The surface covered by this binder, a nanobody, lies on a corrinoid adenosyltransferase from Bacteriovoracales. It consists of the acidic end of one helix, the loop that follows with its proline, leucine and aromatic side chains, and a neighboring helical patch.

Target sequence: MAKSKVYTRSGDKGQTGLVGGSRISKGSDLIDLYGEVDELNSHLGVATTLINDKALLEDLHTIQVKLFDLGSNLACEVEKRLQFKLPQLSKQDVDWLEQKIDKLDTELEPLKYFVLPGGSQACAVLHVCRTVCRRVERKMVAHLAVEDTPESSREYINRLSDYFFVLSRYINKVEGKAEIYWVPKKD

Starting nanobody: EVQLLESGGGEVQPGGSLRLSCAASGFTFSSYPFSWYRQAPGKQREWVSVINRGGLTGYAESVKGRFTISRDNAKNTLYLQMSSLRAEDTAVYYCARLLKTTRGYLIESWGQGTLVTVKP

Folding the sequences together gives this model.
Amino acid sequence: MAKSKVYTRSGDKGQTGLVGGSRISKGSDLIDLYGEVDELNSHLGVATTLINDKALLEDLHTIQVKLFDLGSNLACEVEKRLQFKLPQLSKQDVDWLEQKIDKLDTELEPLKYFVLPGGSQACAVLHVCRTVCRRVERKMVAHLAVEDTPESSREYINRLSDYFFVLSRYINKVEGKAEIYWVPKKD
Amino acid sequence: EVQLLESGGGEVQPGGSLRLSCAASGFTFSSYPFSWYRQAPGKQREWVSVINRGGLTGYAESVKGRFTISRDNAKNTLYLQMSSLRAEDTAVYYCARLLKTTRGYLIESWGQGTLVTVKP
Repeated sequence: MAKSKVYTRSGDKGQTGLVGGSRISKGSDLIDLYGEVDELNSHLGVATTLINDKALLEDLHTIQVKLFDLGSNLACEVEKRLQFKLPQLSKQDVDWLEQKIDKLDTELEPLKYFVLPGGSQACAVLHVCRTVCRRVERKMVAHLAVEDTPESSREYINRLSDYFFVLSRYINKVEGKAEIYWVPKKD
Repeated sequence: EVQLLESGGGEVQPGGSLRLSCAASGFTFSSYPFSWYRQAPGKQREWVSVINRGGLTGYAESVKGRFTISRDNAKNTLYLQMSSLRAEDTAVYYCARLLKTTRGYLIESWGQGTLVTVKP
């Protein structure tokens, strides 16, 4: 029996199903997370077809490789990750995202209002990437024990959603599309 | 309490130069990004330039190549060096302290403003 109980009622609330109440990651949760990361990477693939800037495409390719590395670790039992010599994420990968975000921010004026997704097609798809990325993060937090979490991966996914947001604004700017704002109605 | 006090405004001929200063107090200056904005009579306040904590800078297209933002963390002072000034640069210039968020920069507080007039 390779899998434990996958769909218990306790599992539906983000807890692992285990006799005795100890929290551990299940193999079915790891496979589900792999699928979530694969979906994110597929949406990112769509975004790359809409972006023509070579430097941005190189950055997005780097991200796609890192998402594949993360997915490979998630699809692998924790004890076997080192045995198979799977590529690991590191603090340097998070620092790289932060540097890219900082550079993009200097090209963008400060926000006064919340931004609604829309404008160019690339911007819209990057917002899909952002929201799927946030779903991946929520599922990682809900389903992975700390000791089972690939190193730097939570920080990377968290920062990656920030990167997609800032890049979506930048893409609208360089394509000459107006940002769409949510402006609160005053009473 | 956060204070931002702009100075250095005045009258200048077209093609001339001015350096604006924004003296900051009441907070740890080096911990924050800053921006310059300007407001011409009858117009909305518009973004001019930004500088982050690490000294990376960005500029509105209308001022690129003519304006330089800088910061001196030892003096708690933000600067805007303006050159090749034009009539359309006439405005009240404001410094702003920004907050870095997961969504980029937000404007947190403003200075009082300093008037720059470029005479024809």

Every structure and binding outcome described here was predicted by computer, and none was measured. Residues are numbered sequentially along each chain, without an antibody numbering scheme. Each step changed the best design so far, called the reference, and was compared with it.

The first step, p.Gly58His, replaced a CDR2 glycine that grazed target Thr106. With histidine there, predicted affinity fell sharply. The variant could not be placed on the target with confidence, so its contacts were unknown. An imidazole ring may have needed more room than the site offered, and the change was dropped.

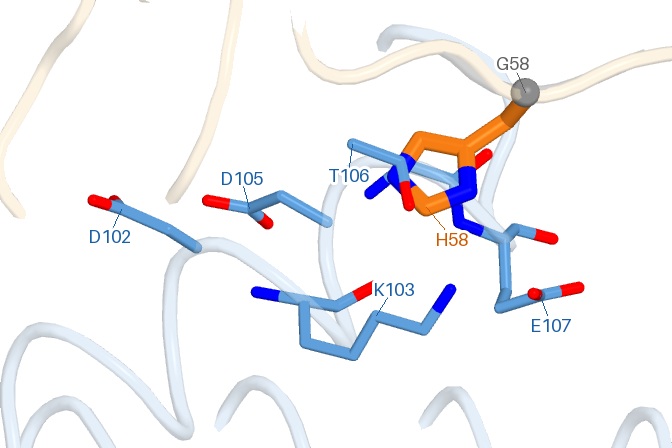
The p.Gly58His variant laid onto the reference pose near target Asp102, Lys103, Asp105, Thr106 and Glu107, with the old side chain gray, the new one orange and target residues blue. These views use one predicted model apiece and draw its polar contacts as dashes; the text counts only contacts that most of the models share.

In p.Ser35Tyr/p.Gly58Leu/p.Arg103Glu, all three CDRs changed. Binder Ser35 had brushed target Pro110 and Gly58 had brushed target Thr106, while Arg103 had rested on target Phe165, near the like charge of target Arg130. Taken together, the changes appeared to disfavor predicted binding strongly and were discarded. No reliable complex emerged. Glutamate might have relieved the repulsion, but any such benefit was hidden in the combined result.

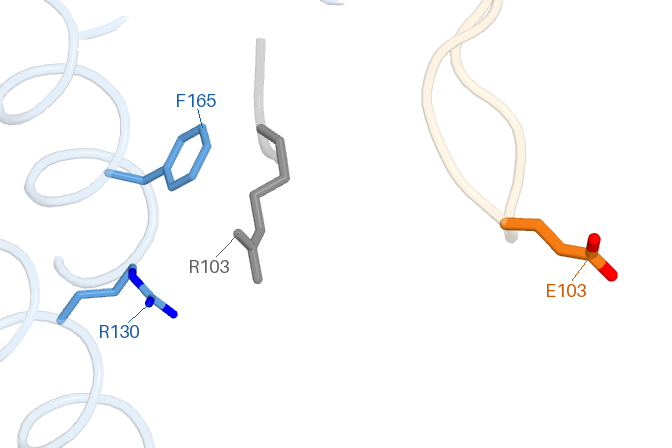
The p.Arg103Glu change, overlaid on the reference pose, with target Arg130 and Phe165.

The step p.Leu98Ser/p.Leu106Phe/p.Glu108Ser stayed within CDR3. Binder Leu98 had lain against target Pro110 and binder Leu106 against target Leu111, whereas Glu108 had no consistent partner. The consequence was much worse predicted binding, and the reference stayed. The binding arrangement became uncertain. Losing nonpolar cover over the proline was one possible cause, though this step did not separate the three changes.

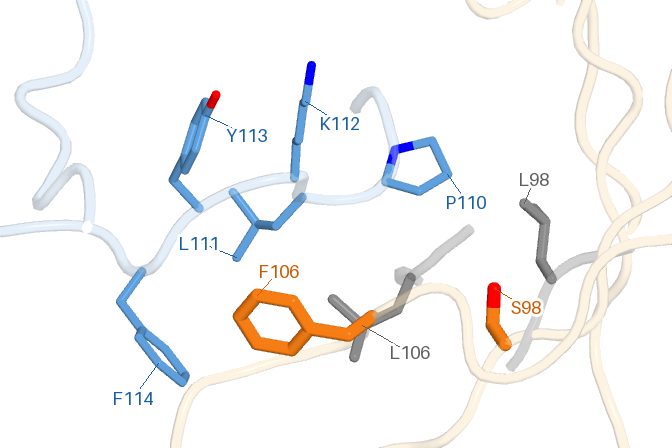
The p.Leu98Ser and p.Leu106Phe changes beside the target loop from Pro110 to Phe114.

Next, p.Thr57Gln lengthened a CDR2 residue in marginal contact with target Thr106. The computed verdict was essentially unchanged binding, so threonine stayed. Glutamine made the same faint contact, suggesting that this side chain contributed little. A salt bridge appeared between binder Lys64 and target Glu107 without evident benefit.

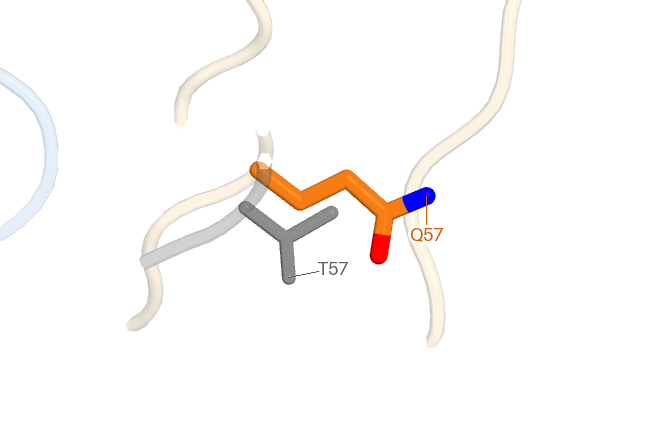
The p.Thr57Gln change, with no target residue near enough to be drawn.

The change p.Leu106Phe was then made alone, at the CDR3 leucine lying against target Leu111. The modelled grip on the target tightened, and this variant became the reference. Phenylalanine kept the same partner, and its broad ring probably buried more nonpolar surface. The earlier triple loss therefore seemed to involve one or both serine substitutions.

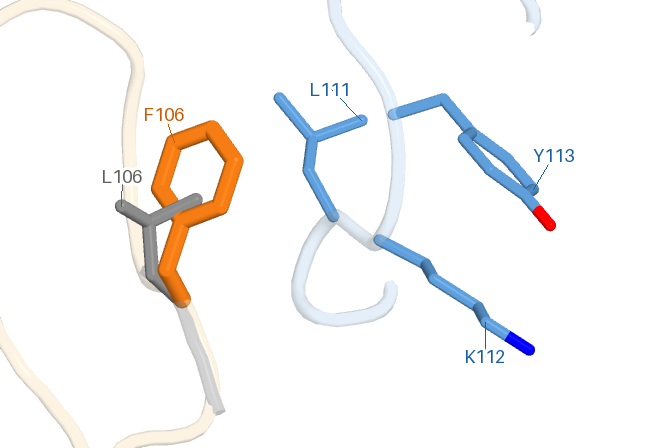
The p.Leu106Phe change with target Leu111, Lys112 and Tyr113.

With p.Gly58Pro, a rigid ring replaced the glycine skimming target Thr106. For predicted binding this was highly unfavorable, and it was rejected. No dependable placement was found. Proline both adds bulk and restricts the backbone, and either could have disturbed a close approach to the helix.

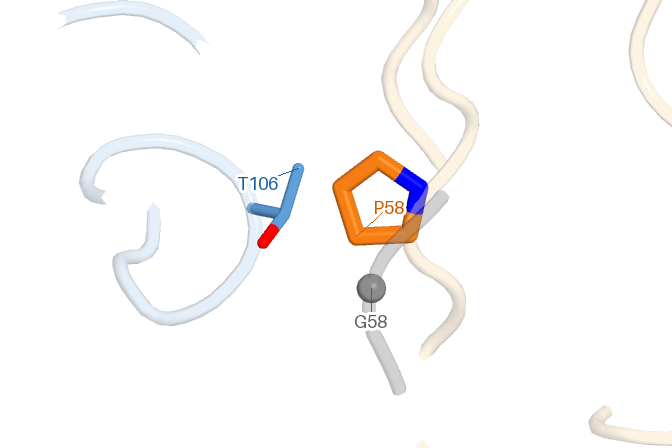
The p.Gly58Pro change next to target Thr106.

Another glycine, in CDR3 and lightly touching target Asp105, was replaced in p.Gly104Ile. When the binder carried this change, its expected affinity dropped steeply, so glycine was retained. The complex was too uncertain to read. A branched side chain may have crowded the interface or prevented a bend that CDR3 needed.

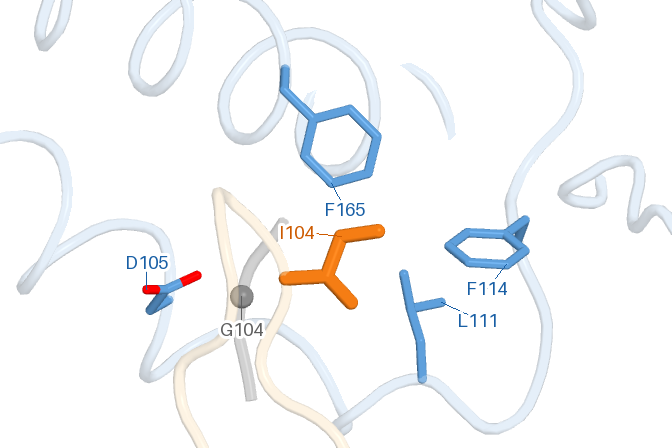
The p.Gly104Ile change among target Asp105, Leu111, Phe114 and Phe165.

The step p.Thr102Ser removed a methyl group from a CDR3 residue that had pressed on target Asp162. On its own, it appeared to favor binding in the prediction and was carried forward. Serine only grazed target Asp162 and Phe165, but binder Phe106 now reached target Tyr113, and binder Ile107 formed a backbone hydrogen bond with target Leu111. The smaller residue may have let CDR3 settle closer along the target loop.

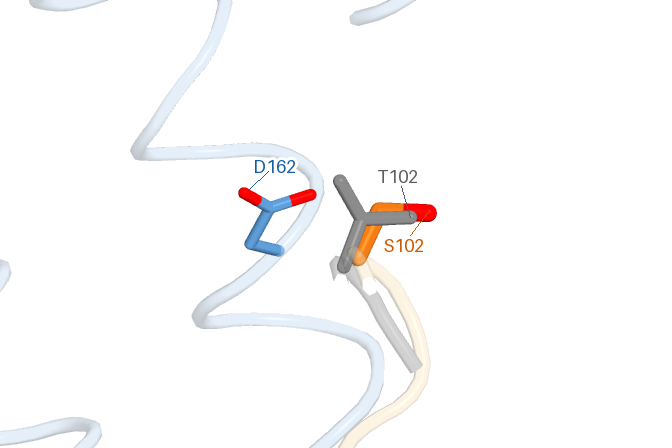
The p.Thr102Ser change beside target Asp162.

By now binder Phe106 lay against target Leu111, Lys112, Tyr113 and Phe114, and p.Phe106His exchanged its ring for a smaller, more polar one. As a result, predicted binding worsened, and phenylalanine stayed. Histidine kept only the Leu111 contact, and the backbone bond from binder Ile107 vanished. A ring alone was apparently insufficient without the size and nonpolar character of phenylalanine.

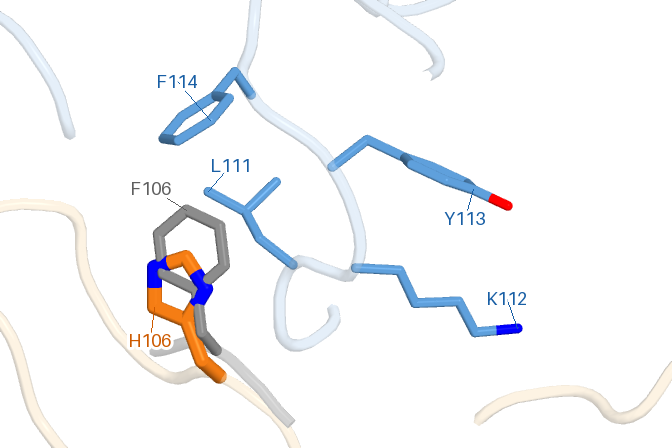
The p.Phe106His change with target Leu111, Lys112, Tyr113 and Phe114.

In p.Phe106Gly, the side chain spanning those four target residues was removed altogether. Binding was computed to be weaker than for the reference, which was kept. Glycine scarcely reached target Leu111, and binder Ile107 again lost its hydrogen bond. Both replacements suggested that side-chain packing here helped hold the two backbones together.

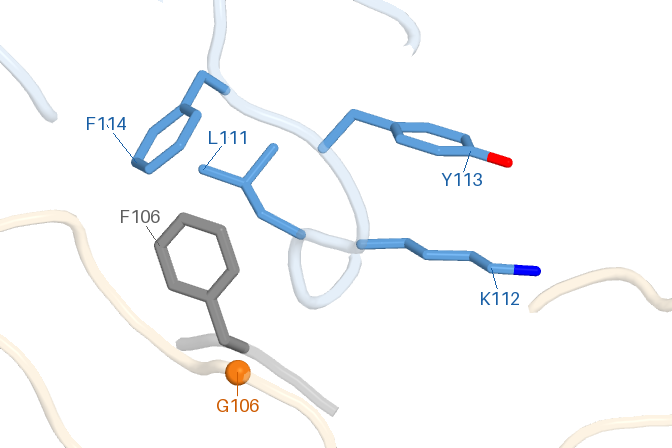
The p.Phe106Gly change against target Leu111 through Phe114.

The combination p.Gly58His/p.Lys100Asn/p.Gly104His altered the two glycines that brushed target Thr106 and Asp105, along with the lysine that formed a salt bridge to Asp105. The predicted grip loosened greatly, and the set was abandoned. No trustworthy complex remained. Each glycine had already proved sensitive to replacement, so the cost of removing the positive charge could not be judged.

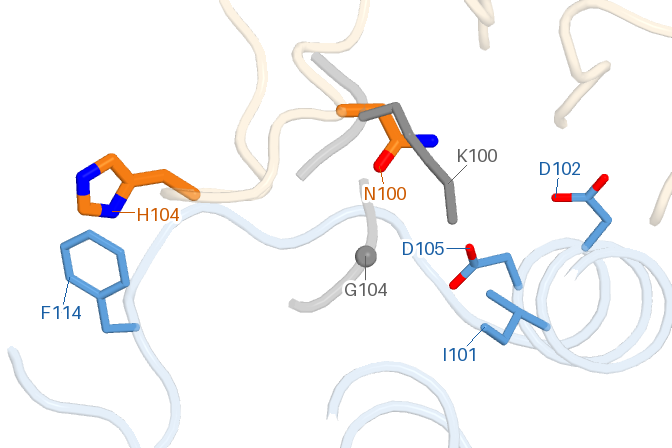
The p.Lys100Asn and p.Gly104His changes, overlaid on the reference pose, with target Ile101, Asp102, Asp105 and Phe114.

The step p.Leu98Phe/p.Lys100Phe/p.Arg103Met made CDR3 more hydrophobic. The old residues had, respectively, covered target Pro110, paired with target Asp105, and leaned on target Phe165 near Arg130. The predicted effect was strongly unfavorable, and none of the changes was kept. The binder had no well-defined position. Added bulk and the loss of a positive partner for the acidic helix were both plausible causes.

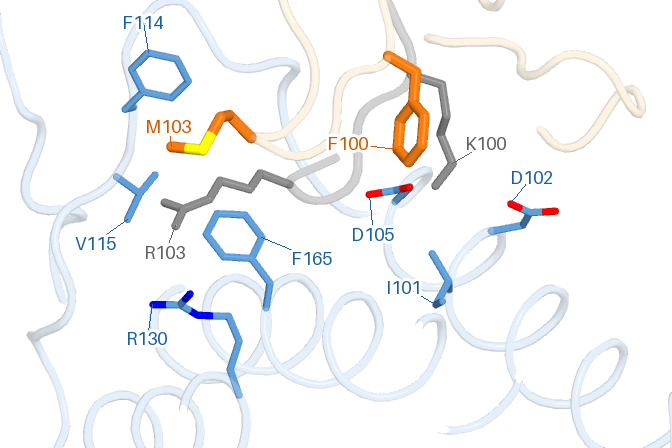
The p.Lys100Phe and p.Arg103Met changes, overlaid on the reference pose, with target Ile101, Asp102, Asp105, Phe114, Val115, Arg130 and Phe165.

Then p.Leu98Pro changed only the leucine resting on target Pro110. With proline in the binder, predicted affinity fell a long way, and leucine stayed. New contacts could not be assigned reliably. Proline may have distorted the base of CDR3 while shortening its nonpolar reach. A need for a leucine-like shape would also fit the combinations that had put serine or phenylalanine here.

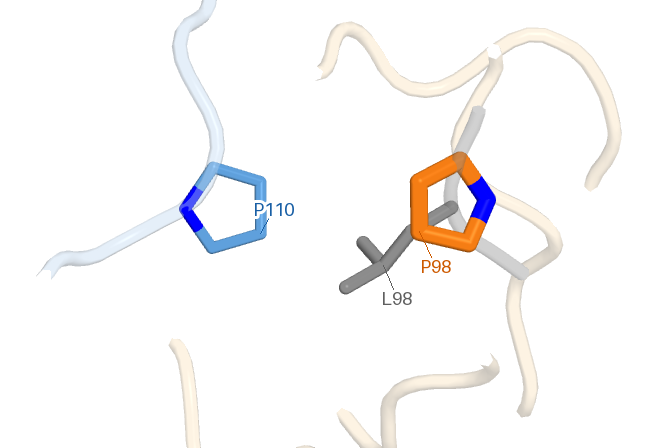
The p.Leu98Pro change facing target Pro110.

The change p.Tyr105Arg replaced a CDR3 tyrosine that lay against target Asp105 and Pro110 and shared a backbone hydrogen bond with target Leu111. By itself it appeared to favor modelled binding, giving a new reference. Arginine preserved that bond and lay along target Asp105, adding a salt bridge to its side chain and a hydrogen bond to its backbone. These probably outweighed the lost proline contact. Meanwhile, binder Arg103 shifted from target Phe165 to Phe114, and binder Val50 eased off target Thr106.

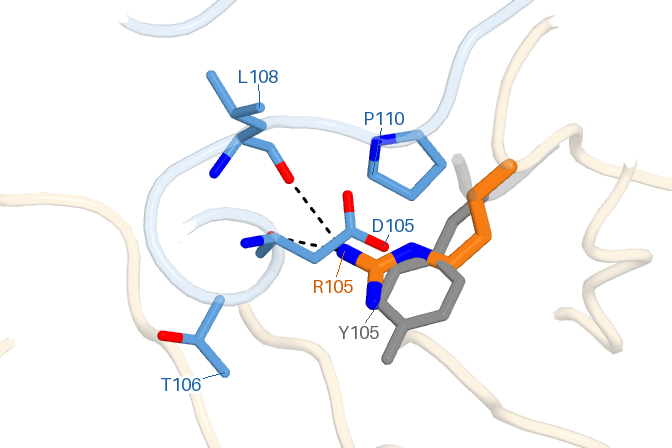
The p.Tyr105Arg change with target Asp105, Thr106, Leu108 and Pro110.

In p.Thr57Ala/p.Ser102His/p.Arg105Met, that arginine changed along with two lightly engaged binder residues: Thr57, near target Thr106, and Ser102, near target Arg134, Asp162 and Phe165. The consequence was improved predicted binding, and all three changes entered the reference. Ala57 remained peripheral, while His102 pressed against target Asp162 and hydrogen-bonded to it. Met105 retained the packing on target Asp105 and the backbone bond to Leu111, but not arginine's additional polar contacts. Binder Lys100 also lost a salt bridge to target Asp102. The histidine may have compensated, although no variant isolated its contribution.

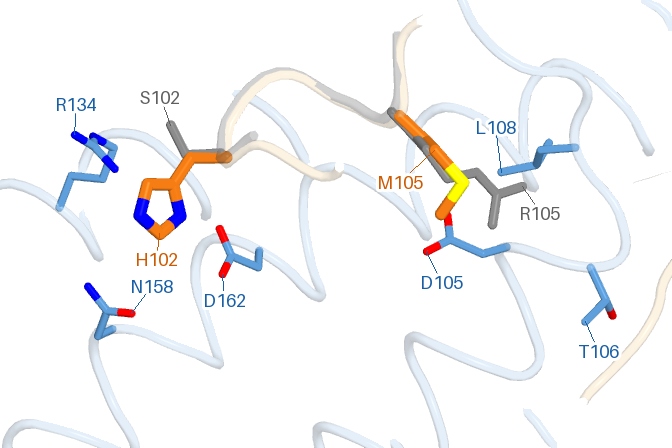
The p.Ser102His and p.Arg105Met changes with target Asp105, Thr106, Leu108, Arg134, Asn158 and Asp162.

The step p.Gly58Asp put a negative charge where glycine had just reached target Thr106. The prediction was much weaker binding, and the reference stood. No convincing complex formed. Repulsion from the acidic helix was possible, but lack of space would better explain why histidine and proline had fared similarly.

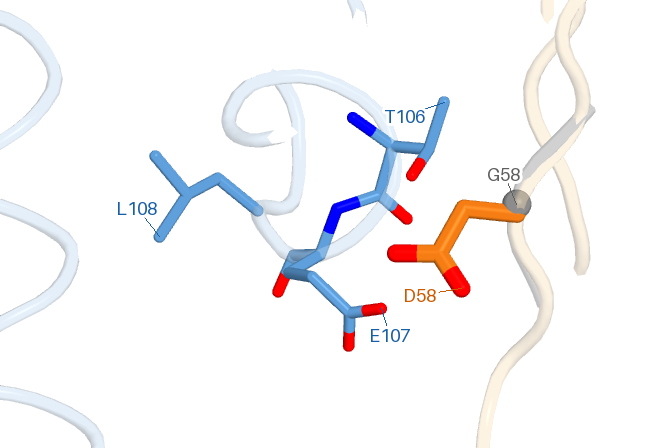
The p.Gly58Asp change, overlaid on the reference pose, with target Thr106, Glu107 and Leu108.

With p.Gly58Thr, a small, neutral side chain took the same place beside target Thr106. The modelled grip loosened severely, and glycine was kept. Again the binder could not be positioned reliably. Such different replacements giving the same result pointed to a need for glycine's minimal size or backbone freedom.

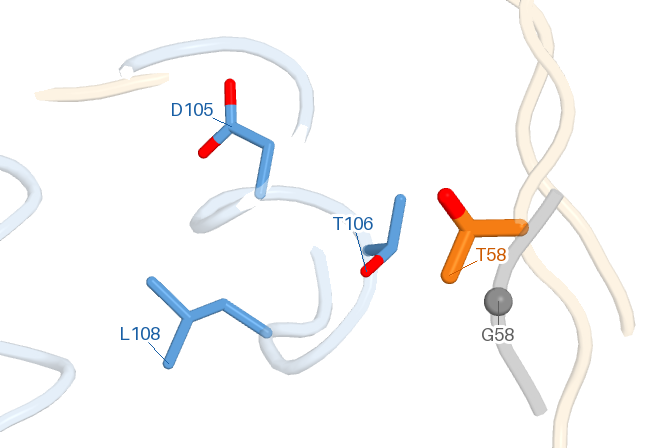
The p.Gly58Thr change near target Asp105, Thr106 and Leu108.

The step p.Val50Gln/p.Asn52Gln/p.Ala57Thr changed three CDR2 residues with only glancing contacts: Val50 with target Asp105 and Thr106, Asn52 with target Asp102, and Ala57 with target Thr106. The set was unfavorable for predicted binding and was not adopted. Gln50 hydrogen-bonded to the backbone of target Asp105 and Leu108, while Gln52 and Thr57 stayed loosely engaged. Binder Lys100 regained its bridge to target Asp102, but binder Leu56 lost its packing on target Thr106. The contacts did not readily explain the loss, though burying a polar amide may have cost more than its hydrogen bonds returned.

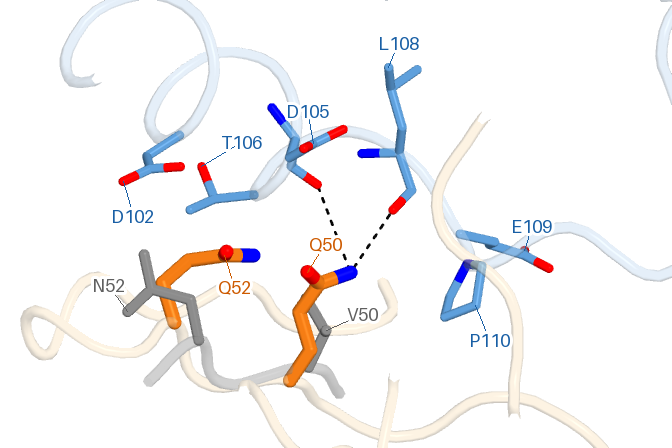
The p.Val50Gln and p.Asn52Gln changes with target Asp102, Asp105, Thr106, Leu108, Glu109 and Pro110.

The best design overall differed from the start by p.Thr57Ala/p.Thr102His/p.Tyr105Met/p.Leu106Phe. It was predicted to bind far better than the starting nanobody, with a confidently modelled interface.

Its sequence: EVQLLESGGGEVQPGGSLRLSCAASGFTFSSYPFSWYRQAPGKQREWVSVINRGGLAGYAESVKGRFTISRDNAKNTLYLQMSSLRAEDTAVYYCARLLKTHRGMFIESWGQGTLVTVKP

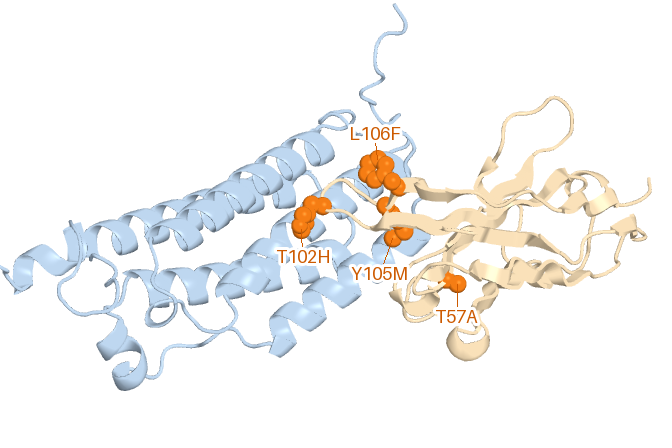
The whole final complex, with the target pale blue, the binder pale orange and the side chains that differ from the start as orange spheres.

The predictions favored a binder whose CDR3 ran closely along the target loop. A large nonpolar ring at binder position 106 covered target Leu111 through Phe114, flanked by backbone hydrogen bonds from binder residues 105 and 107 to target Leu111. Binder Leu98 and framework Trp47 covered target Pro110, and binder Arg103 leaned on target Phe114. Against the helices, the favored design placed Leu56 on target Asp102 and Thr106, and met target Asp105 with a positive Lys100 and a long, flexible arginine or methionine at position 105. At binder position 102, facing target Asp162, serine was preferred to threonine, and a hydrogen-bonding histidine belonged to the best combination.

The predictions disfavored every replacement tried at binder Gly58, Gly104 and Leu98, whether alone or in combination, as well as histidine or glycine in place of Phe106. Removing Lys100 or Arg103 fared badly too, but was tested only alongside other changes. Extra hydrogen bonds and salt bridges did not reliably improve predicted binding, so the favored course was to keep both glycines and preserve the close nonpolar fit along the target loop.